# Minibinder swaps against Activator of Hsp90 ATPase homolog 1-like protein

The target is Activator of Hsp90 ATPase homolog 1-like protein from Bacillales.

Target sequence: MNHELEDIIKTVNLNAPIEEVWEVVTTSEGIASWWMDNTLEPELDNHFVLHAGPYGDSECKVNKYEPHHLFQFSWDTDWTLTFELAKIDHSNTQFTLIHSGWPIEKERIREVMNSGWDSIINENLPKAVNEYK

Starting binder: RKIYSKEEIEEMLDMIEEAIEVFAKDKDSERKEKLVKKIYKFVKDNPDSADVRDVFKFVYPFLYRILNN

Modelled complex:
């Protein structure tokens, strides 16, 4: 595949311990709280779907699973989504989202999704982390 | 090649319009308002594009949550 467009990369600092952030971003219920309903079982090689309601399912497969550090899955045909965590201190965690696999013909949709990830990562995710019990 | 019926596109546009109205009333939703306006324009300008499916699947949970809270 020809992936000529740059990755989307979004980084945010979250006011929570790394263990809590990990739960929010790698479990089915966690991901659903800030992004999308899904059938994830968080383990290497798990095949799961992202449910976009009446607009269909996206097929996914977990490619990397390194607790408190790295979670990566394939998403549909070309996309890969990667979540990286880094401990800042006891109560603060850096989260980085990387959305890769952008063929040149998807430039317009990449622009839209770049804006969407910006909103999700800077608004929805921190809210979900703050509401995590 | 046509992915969604005319009726499905109209439903998508209606949903996005409702979300725009919600975000316009909330001072802390400026980023979300800009996003959904971008999506509205994309869907309206490209109703037969397969890319509409990818865009709408991406934003649907976001719109659903806003409209059902």
């Amino acid at each position: 595949m020809n992936h000529e467009l740059e990755d989307i990369i979004k980084t945010v600092n979250l006011n929570a311990p790394i263990e809590e952030v990990w739960e929010v971003v790698t479990t089915s219920e966690g991901i659903a709280s800030w992004w999308m309903d899904n059938t994830l079982e968080p383990e290497l090689d798990n095949h799961f779907v992202l449910h976009a309601g009446p607009y269909g399912d996206s097929e996914c497969k977990v490619n990397k699973y390194e607790p408190h550090h790295l979670f990566q899955f394939s998403w549909d045909t070309d996309w890969t989504l990667t979540f990286e965590l880094a401990k800042i201190d006891h109560s603060n965690t850096q989260f980085t989202l990387i959305h890769s696999g952008w063929p040149i013909e998807k430039e317009r949709i990449r622009e839209v999704m770049n804006s969407g990830w910006d909103s999700i990562i800077n608004e929805n995710l921190p809210k979900a982390v703050n509401e995590y019990k | 090649r046509k992915i969604y019926s005319k009726e499905e596109i109209e439903e998508m546009l209606d949903m996005i319009e409702e979300a725009i109205e919600v975000f316009a009333k909330d001072k802390d939703s400026e980023r979300k308002e800009k996003l959904v306006k971008k999506i509205y324009k994309f869907v309206k300008d490209n109703p037969d594009s397969a890319d509409v499916r990818d865009v709408f699947k991406f934003v649907y949970p976001f719109l659903y949550r806003i409209l059902n809270n």

All structures and binding outcomes here are computed predictions, and none has been measured.

## 1. p.Lys57Gln/p.Phe58Gly

In the binder's third helix, Lys57 pairs with target Asp76, and Phe58 nestles among target Trp75, Met113, Gly116, Trp117 and Ile120. The modelled interaction gets weaker than in the starting design. Gln57 still hydrogen-bonds to target Ser58 but loses the salt bridge, while Gly58 leaves the hydrophobic pocket nearly empty. Either loss could be responsible.

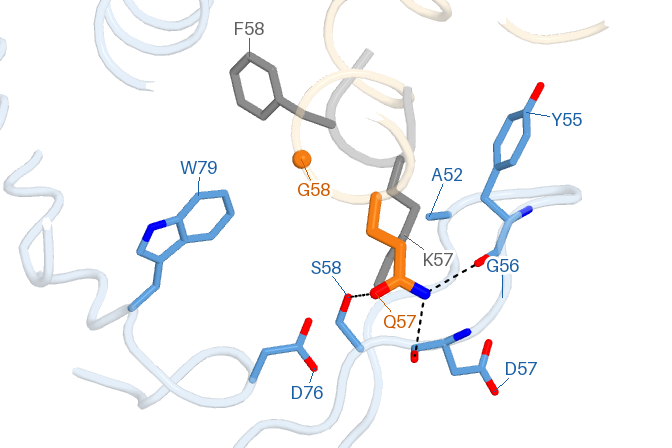
Swaps p.Lys57Gln/p.Phe58Gly near target Tyr55, Ser58, Asp76 and Trp79, with old side chains gray, new ones orange and target residues blue. Throughout, dashed lines are the polar contacts of just the one model drawn; the description keeps to bonds found in a majority of the models.

## 2. p.Lys32Ser/p.Arg65Lys

Binder Lys32, in the second helix, bonds to target Glu123 and Asn124; binder Arg65, in the third, hydrogen-bonds to the backbone of target Ala32. The pair is predicted to destabilize the complex. Neither replacement holds a contact, and the binder shifts. Positive charge alone seems insufficient to keep position 65's bond.

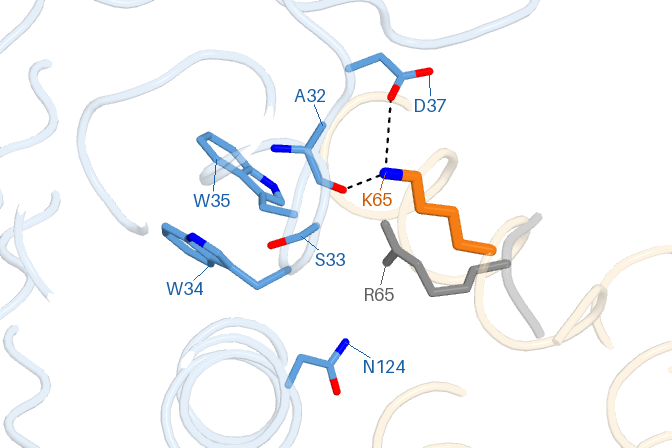
Swap p.Arg65Lys near target Ala32, Trp34 and Trp35.

## 3. p.Lys32Ile/p.Ile39Met

Binder Lys32 forms a salt bridge with target Glu123, while Ile39, further along the helix, grazes target Val112. This mutant scores below the starting design. Met39 makes similarly faint contact, and Ile32 only brushes target Ser119 and Glu123, so the lost charge pair is the likelier cause.

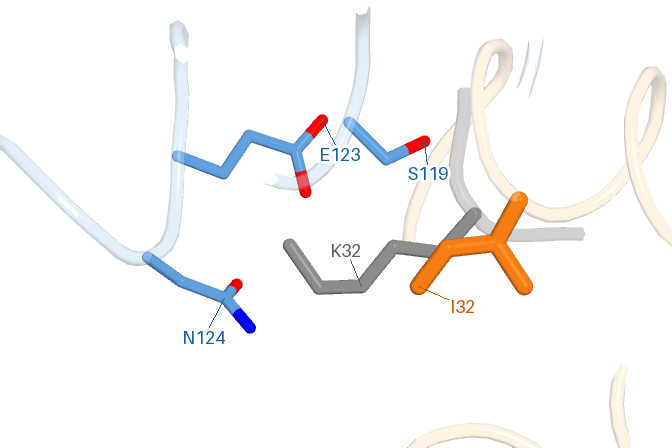
Swap p.Lys32Ile near target Ser119, Glu123 and Asn124.

## 4. p.Tyr4Ser/p.Lys32His/p.Arg65Asn

Binder Tyr4, in the opening loop, rests on target Tyr55, while Lys32 and Arg65 bond to target Glu123 and Ala32, respectively. Together the swaps are predicted to be damaging. All three positions disengage and the binder moves, probably because the shorter side chains cannot reach the old partners.

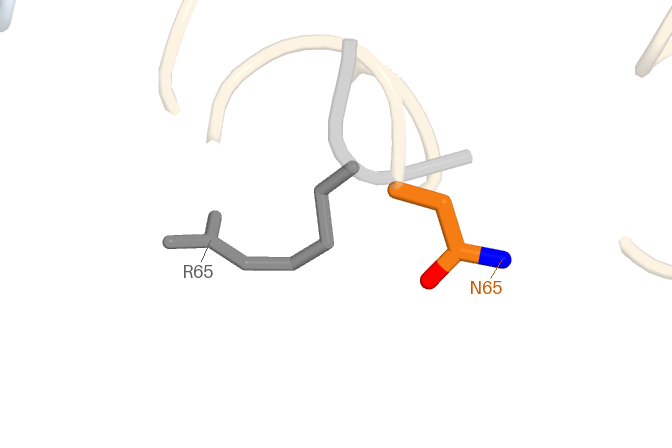
Swap p.Arg65Asn, with the old binder overlaid on the new pose and no target residue near enough to draw.

## 5. p.Tyr4Leu/p.Lys38Ser

Binder Tyr4 touches target Tyr55, and second-helix Lys38 hydrogen-bonds to target Ser115. The swaps are predicted to be tolerated, with no clear gain, so the starting design stays. Leu4 preserves the packing and Ser38 lets go, suggesting that the Ser115 bond contributes little.

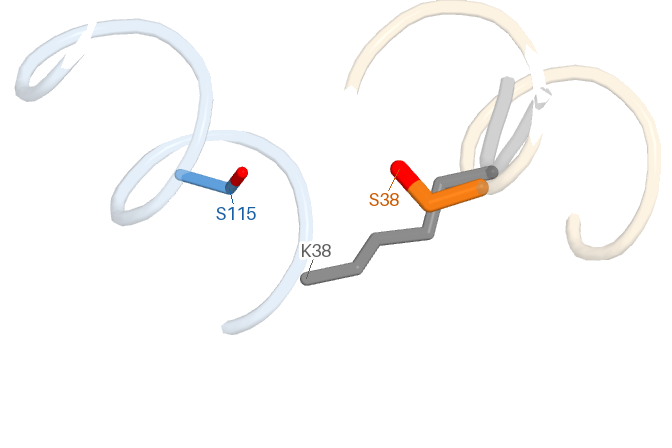
Swap p.Lys38Ser beside target Ser115.

## 6. p.Lys32Gly/p.Tyr60Met

Binder Lys32 pairs with target Glu123, and third-helix Tyr60 lies across target Ala52, Gly53, Pro54 and Tyr55. The modelled interaction weakens. Gly32 cannot form the salt bridge, and Met60 retains only Tyr55, plausibly because a flexible chain covers less surface than a flat ring.

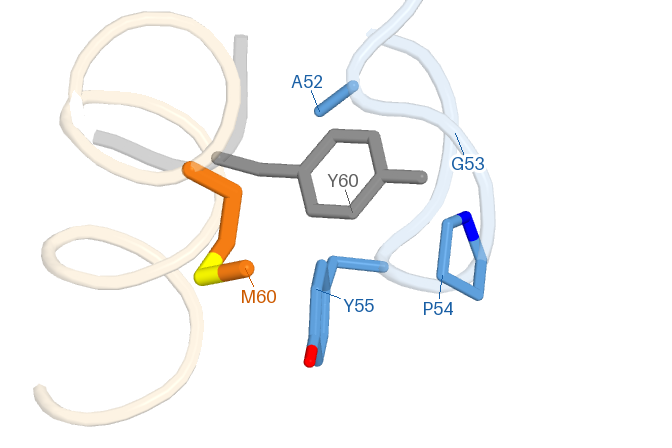
Swap p.Tyr60Met beside target Ala52 through Tyr55.

## 7. p.Val59Phe

Binder Val59, in the third helix, has no lasting target contact. The swap is predicted to stabilize the complex, and this mutant becomes the best design so far. Phe59 reaches target Val112, Met113 and Gly116. Glycine leaves room on that helix face, and the ring likely buries surface that valine cannot reach.

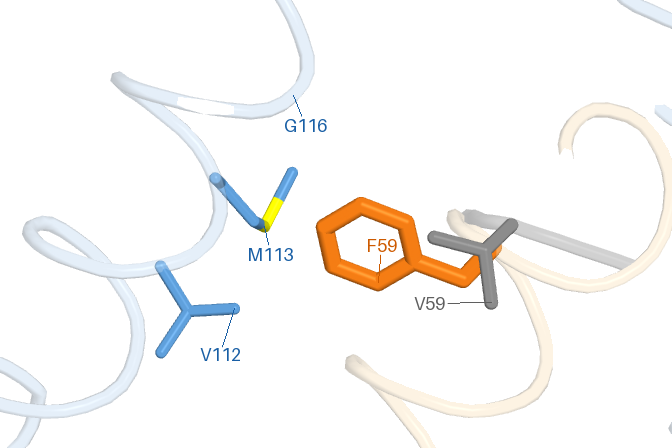
Swap p.Val59Phe beside target Val112, Met113 and Gly116.

## 8. p.Arg65Glu

Binder Arg65 now hydrogen-bonds to the backbones of target Ala32 and Trp35 and leans on Trp34. The mutant scores far below the best design so far. Glu65 holds none of these contacts. Arginine's long reach and multiple hydrogen-bond donors probably suit backbone carbonyls, to which a carboxylate cannot donate.

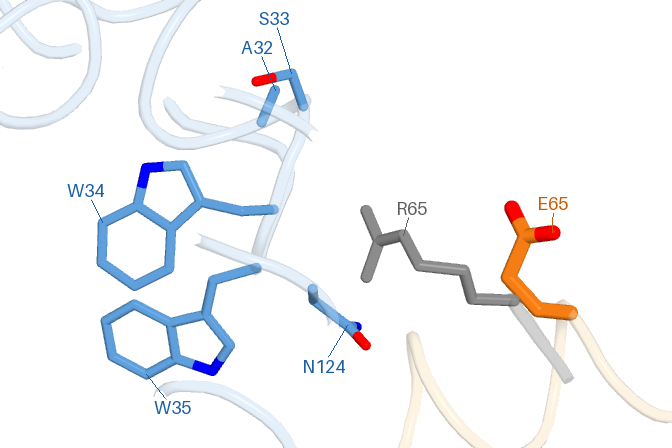
Swap p.Arg65Glu near target Ala32, Trp34 and Trp35.

## 9. p.Tyr60Asn

Binder Tyr60 covers target Ala52 through Tyr55. The modelled interaction gets much weaker. Asn60 keeps Tyr55 and adds a hydrogen bond to the Ala52 backbone but, like methionine, misses Gly53 and Pro54. Broad ring packing appears to be worth more than the new bond.

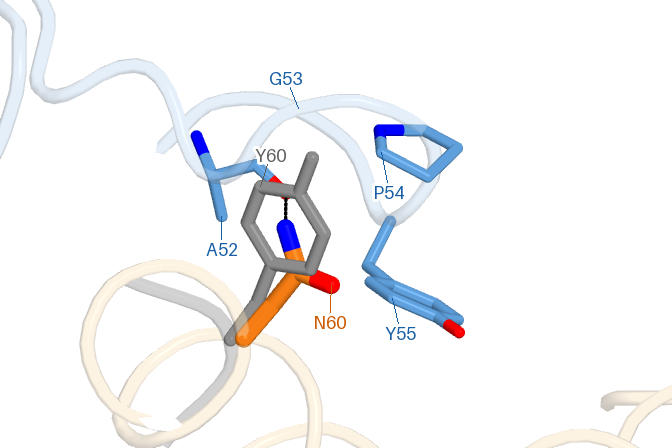
Swap p.Tyr60Asn beside target Ala52 through Tyr55.

## 10. p.Glu11Trp/p.Arg65Glu

Binder Glu11, in the first helix, skims target Tyr55, while Arg65 grips target Ala32, Trp34 and Trp35. The combination is predicted to be damaging. Neither new residue engages the target, and losing arginine's bonds is again the likely cost. The contacts do not clearly explain why the drop is smaller than with p.Arg65Glu alone.

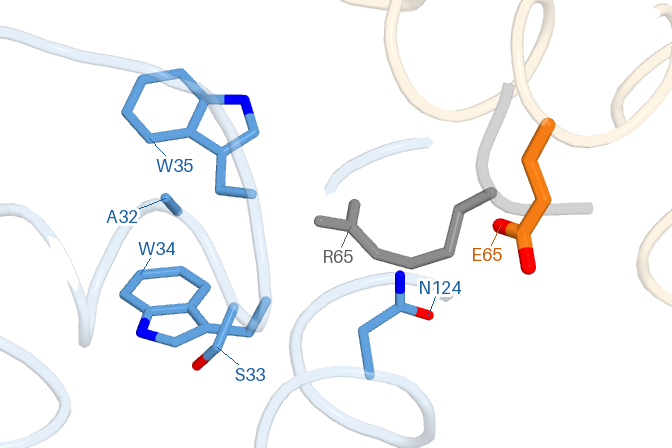
Swap p.Arg65Glu near target Ala32 through Trp35.

## 11. p.Arg1Lys/p.Phe62Trp

Binder Arg1 sits free at the terminus, and third-helix Phe62 lies against target Ser119. The modelled interaction gets stronger, so both swaps are carried forward. Lys1 stays free, Trp62 keeps the Ser119 contact, and binder Arg65 gains packing against target Trp35. The larger ring is the likelier contributor, although it is not tested alone.

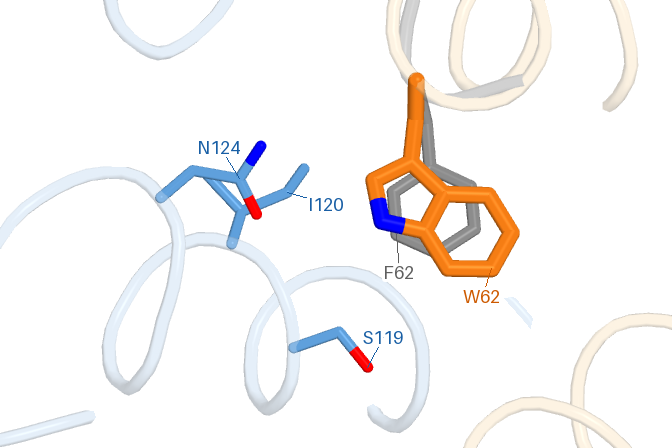
Swap p.Phe62Trp near target Ser119, Ile120 and Asn124.

## 12. p.Val55Ile/p.Phe56Met/p.Pro61Gln

Along the binder's third helix, Val55 touches target Ile109, Phe56 touches target Tyr55, and Pro61 meets target Trp35 and Met36. The trio is predicted to be advantageous and joins the best design so far. Ile55 adds target Val112, Met56 keeps Tyr55, and Gln61 makes only light contact. Binder Lys57 also regains its salt bridge to target Asp76. Fuller packing or a more regular helix without proline could explain the gain.

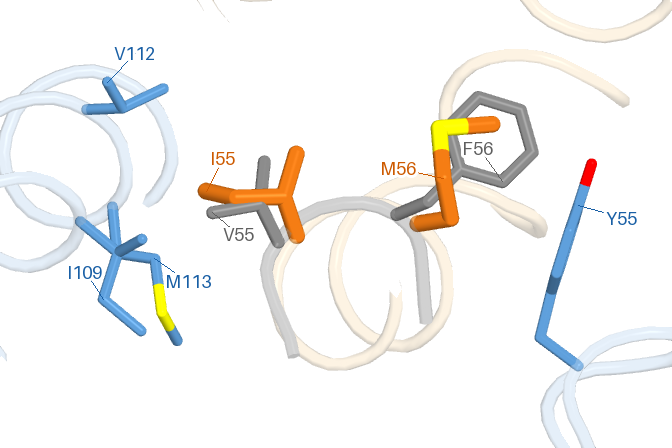
Swaps p.Val55Ile/p.Phe56Met near target Tyr55, Ile109 and Val112.

## 13. p.Met12Lys/p.Ile55Val/p.Arg65Met

The binder's first-helix Met12 rests on target Tyr55, its Ile55 on target Ile109 and Val112, and its Arg65 on target Ala32, Trp34 and Trp35. These swaps are predicted to destabilize the complex greatly. Lys12 retains its contact, Val55 loses Val112, and Met65 detaches. The missing arginine fits earlier losses, though the other swaps may contribute.

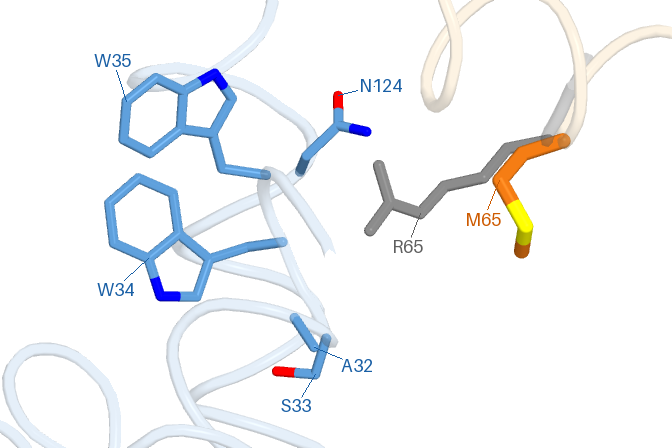
Swap p.Arg65Met near target Ala32, Trp34 and Trp35.

## 14. p.Lys32Thr

Binder Lys32 lies against target Glu123 and pairs with its charge. This mutant scores below the best design so far. Thr32 hardly reaches Glu123, and a hydrogen bond from binder Trp62 to target Ser119 also disappears. As a lone swap, it supports the inference that position 32 needs a long, positive side chain.

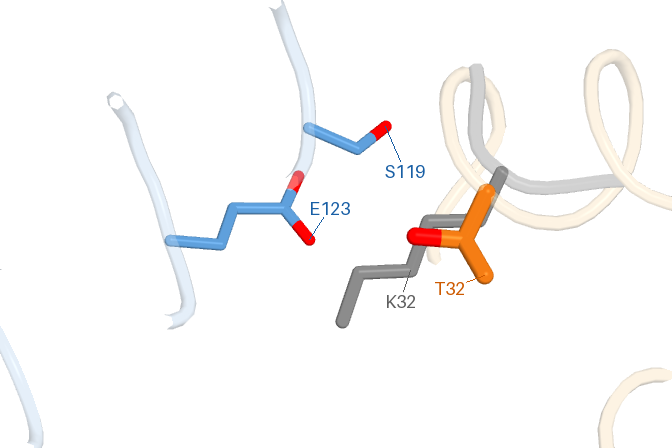
Swap p.Lys32Thr near target Ser119 and Glu123.

## 15. p.Met12Glu/p.Phe59His/p.Gln61Arg

Binder Met12 touches target Tyr55, Phe59 covers target Val112 and Gly116, and Gln61 brushes target Trp35 and Asp37. The modelled interaction gets far weaker. Glu12 gains a hydrogen bond to Tyr55 and Arg61 a salt bridge to Asp37, but His59 makes only faint contact and binder Lys57 loses target Asp76. The new polar bonds apparently cannot offset these losses.

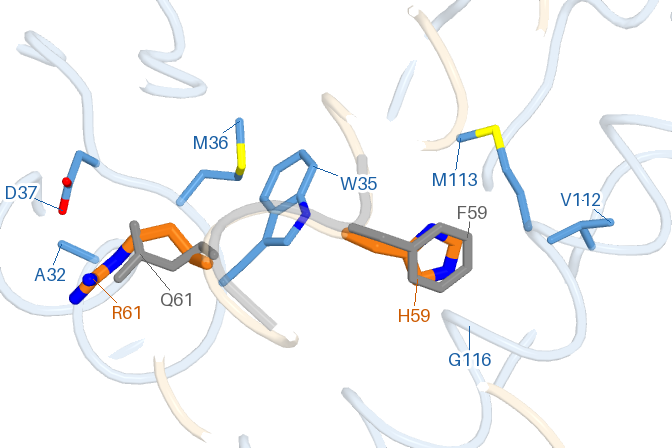
Swaps p.Phe59His/p.Gln61Arg near target Met36, Asp37, Val112 and Gly116.

## 16. p.Pro47Ser/p.Gln61Pro/p.Asn69Gln

Binder loop residues Pro47 and Asn69 make no lasting target contact, while Gln61 grazes target Trp35 and Asp37. The set is predicted to be severely damaging. Ser47 and Gln69 stay unengaged, and Pro61 recovers packing on target Trp35 and Met36, but binder Tyr4, Phe42 and Lys57 each lose a contact. Proline may distort the helix, though the loop swaps could also matter.

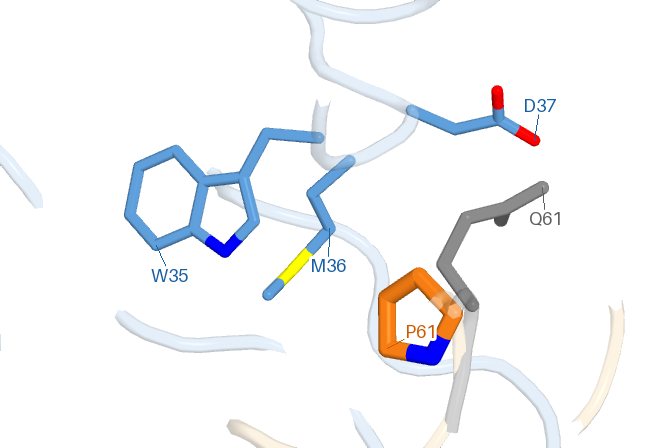
Swap p.Gln61Pro near target Trp35, Met36 and Asp37.

## Final design and target preferences

Mutant 12 is the overall best, with a confidently modelled interface and a predicted interaction far stronger than at the start. It carries p.Arg1Lys/p.Val55Ile/p.Phe56Met/p.Val59Phe/p.Pro61Gln/p.Phe62Trp.

Final binder: KKIYSKEEIEEMLDMIEEAIEVFAKDKDSERKEKLVKKIYKFVKDNPDSADVRDIMKFFYQWLYRILNN

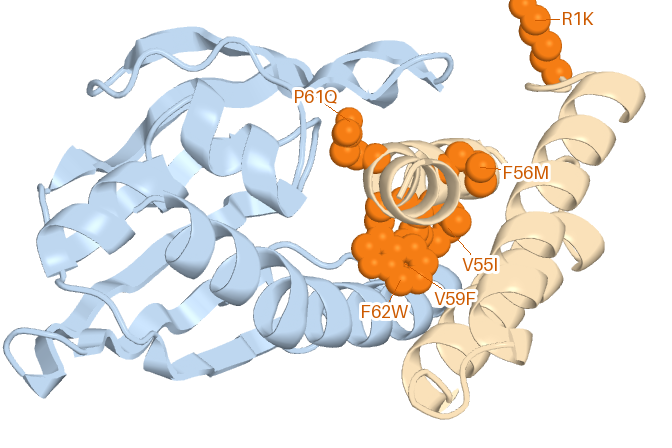
The final complex, with the target pale blue, the binder pale orange and side chains differing from the start as orange spheres.

The predictions favor an aromatic-rich third helix in the binder: Phe58 in the pocket by target Trp75 and Trp117, Phe59 over target Val112 and Gly116, and Tyr60 across target Ala52 through Tyr55. Single swaps support positions 59 and 60. Binder Ile55, Met56, Gln61 and Trp62 are favored only as parts of combinations.

Around this core, the models prefer long, positive binder side chains: Arg65 for the target's Ala32 and Trp35 backbone, Lys32 for target Glu123 and, less certainly, Lys57 for target Asp76. Binder positions 4 and 38 appear more flexible. The predictions argue against replacing Lys32 or Arg65, trading the core rings for smaller or polar residues and, tentatively, returning proline to position 61.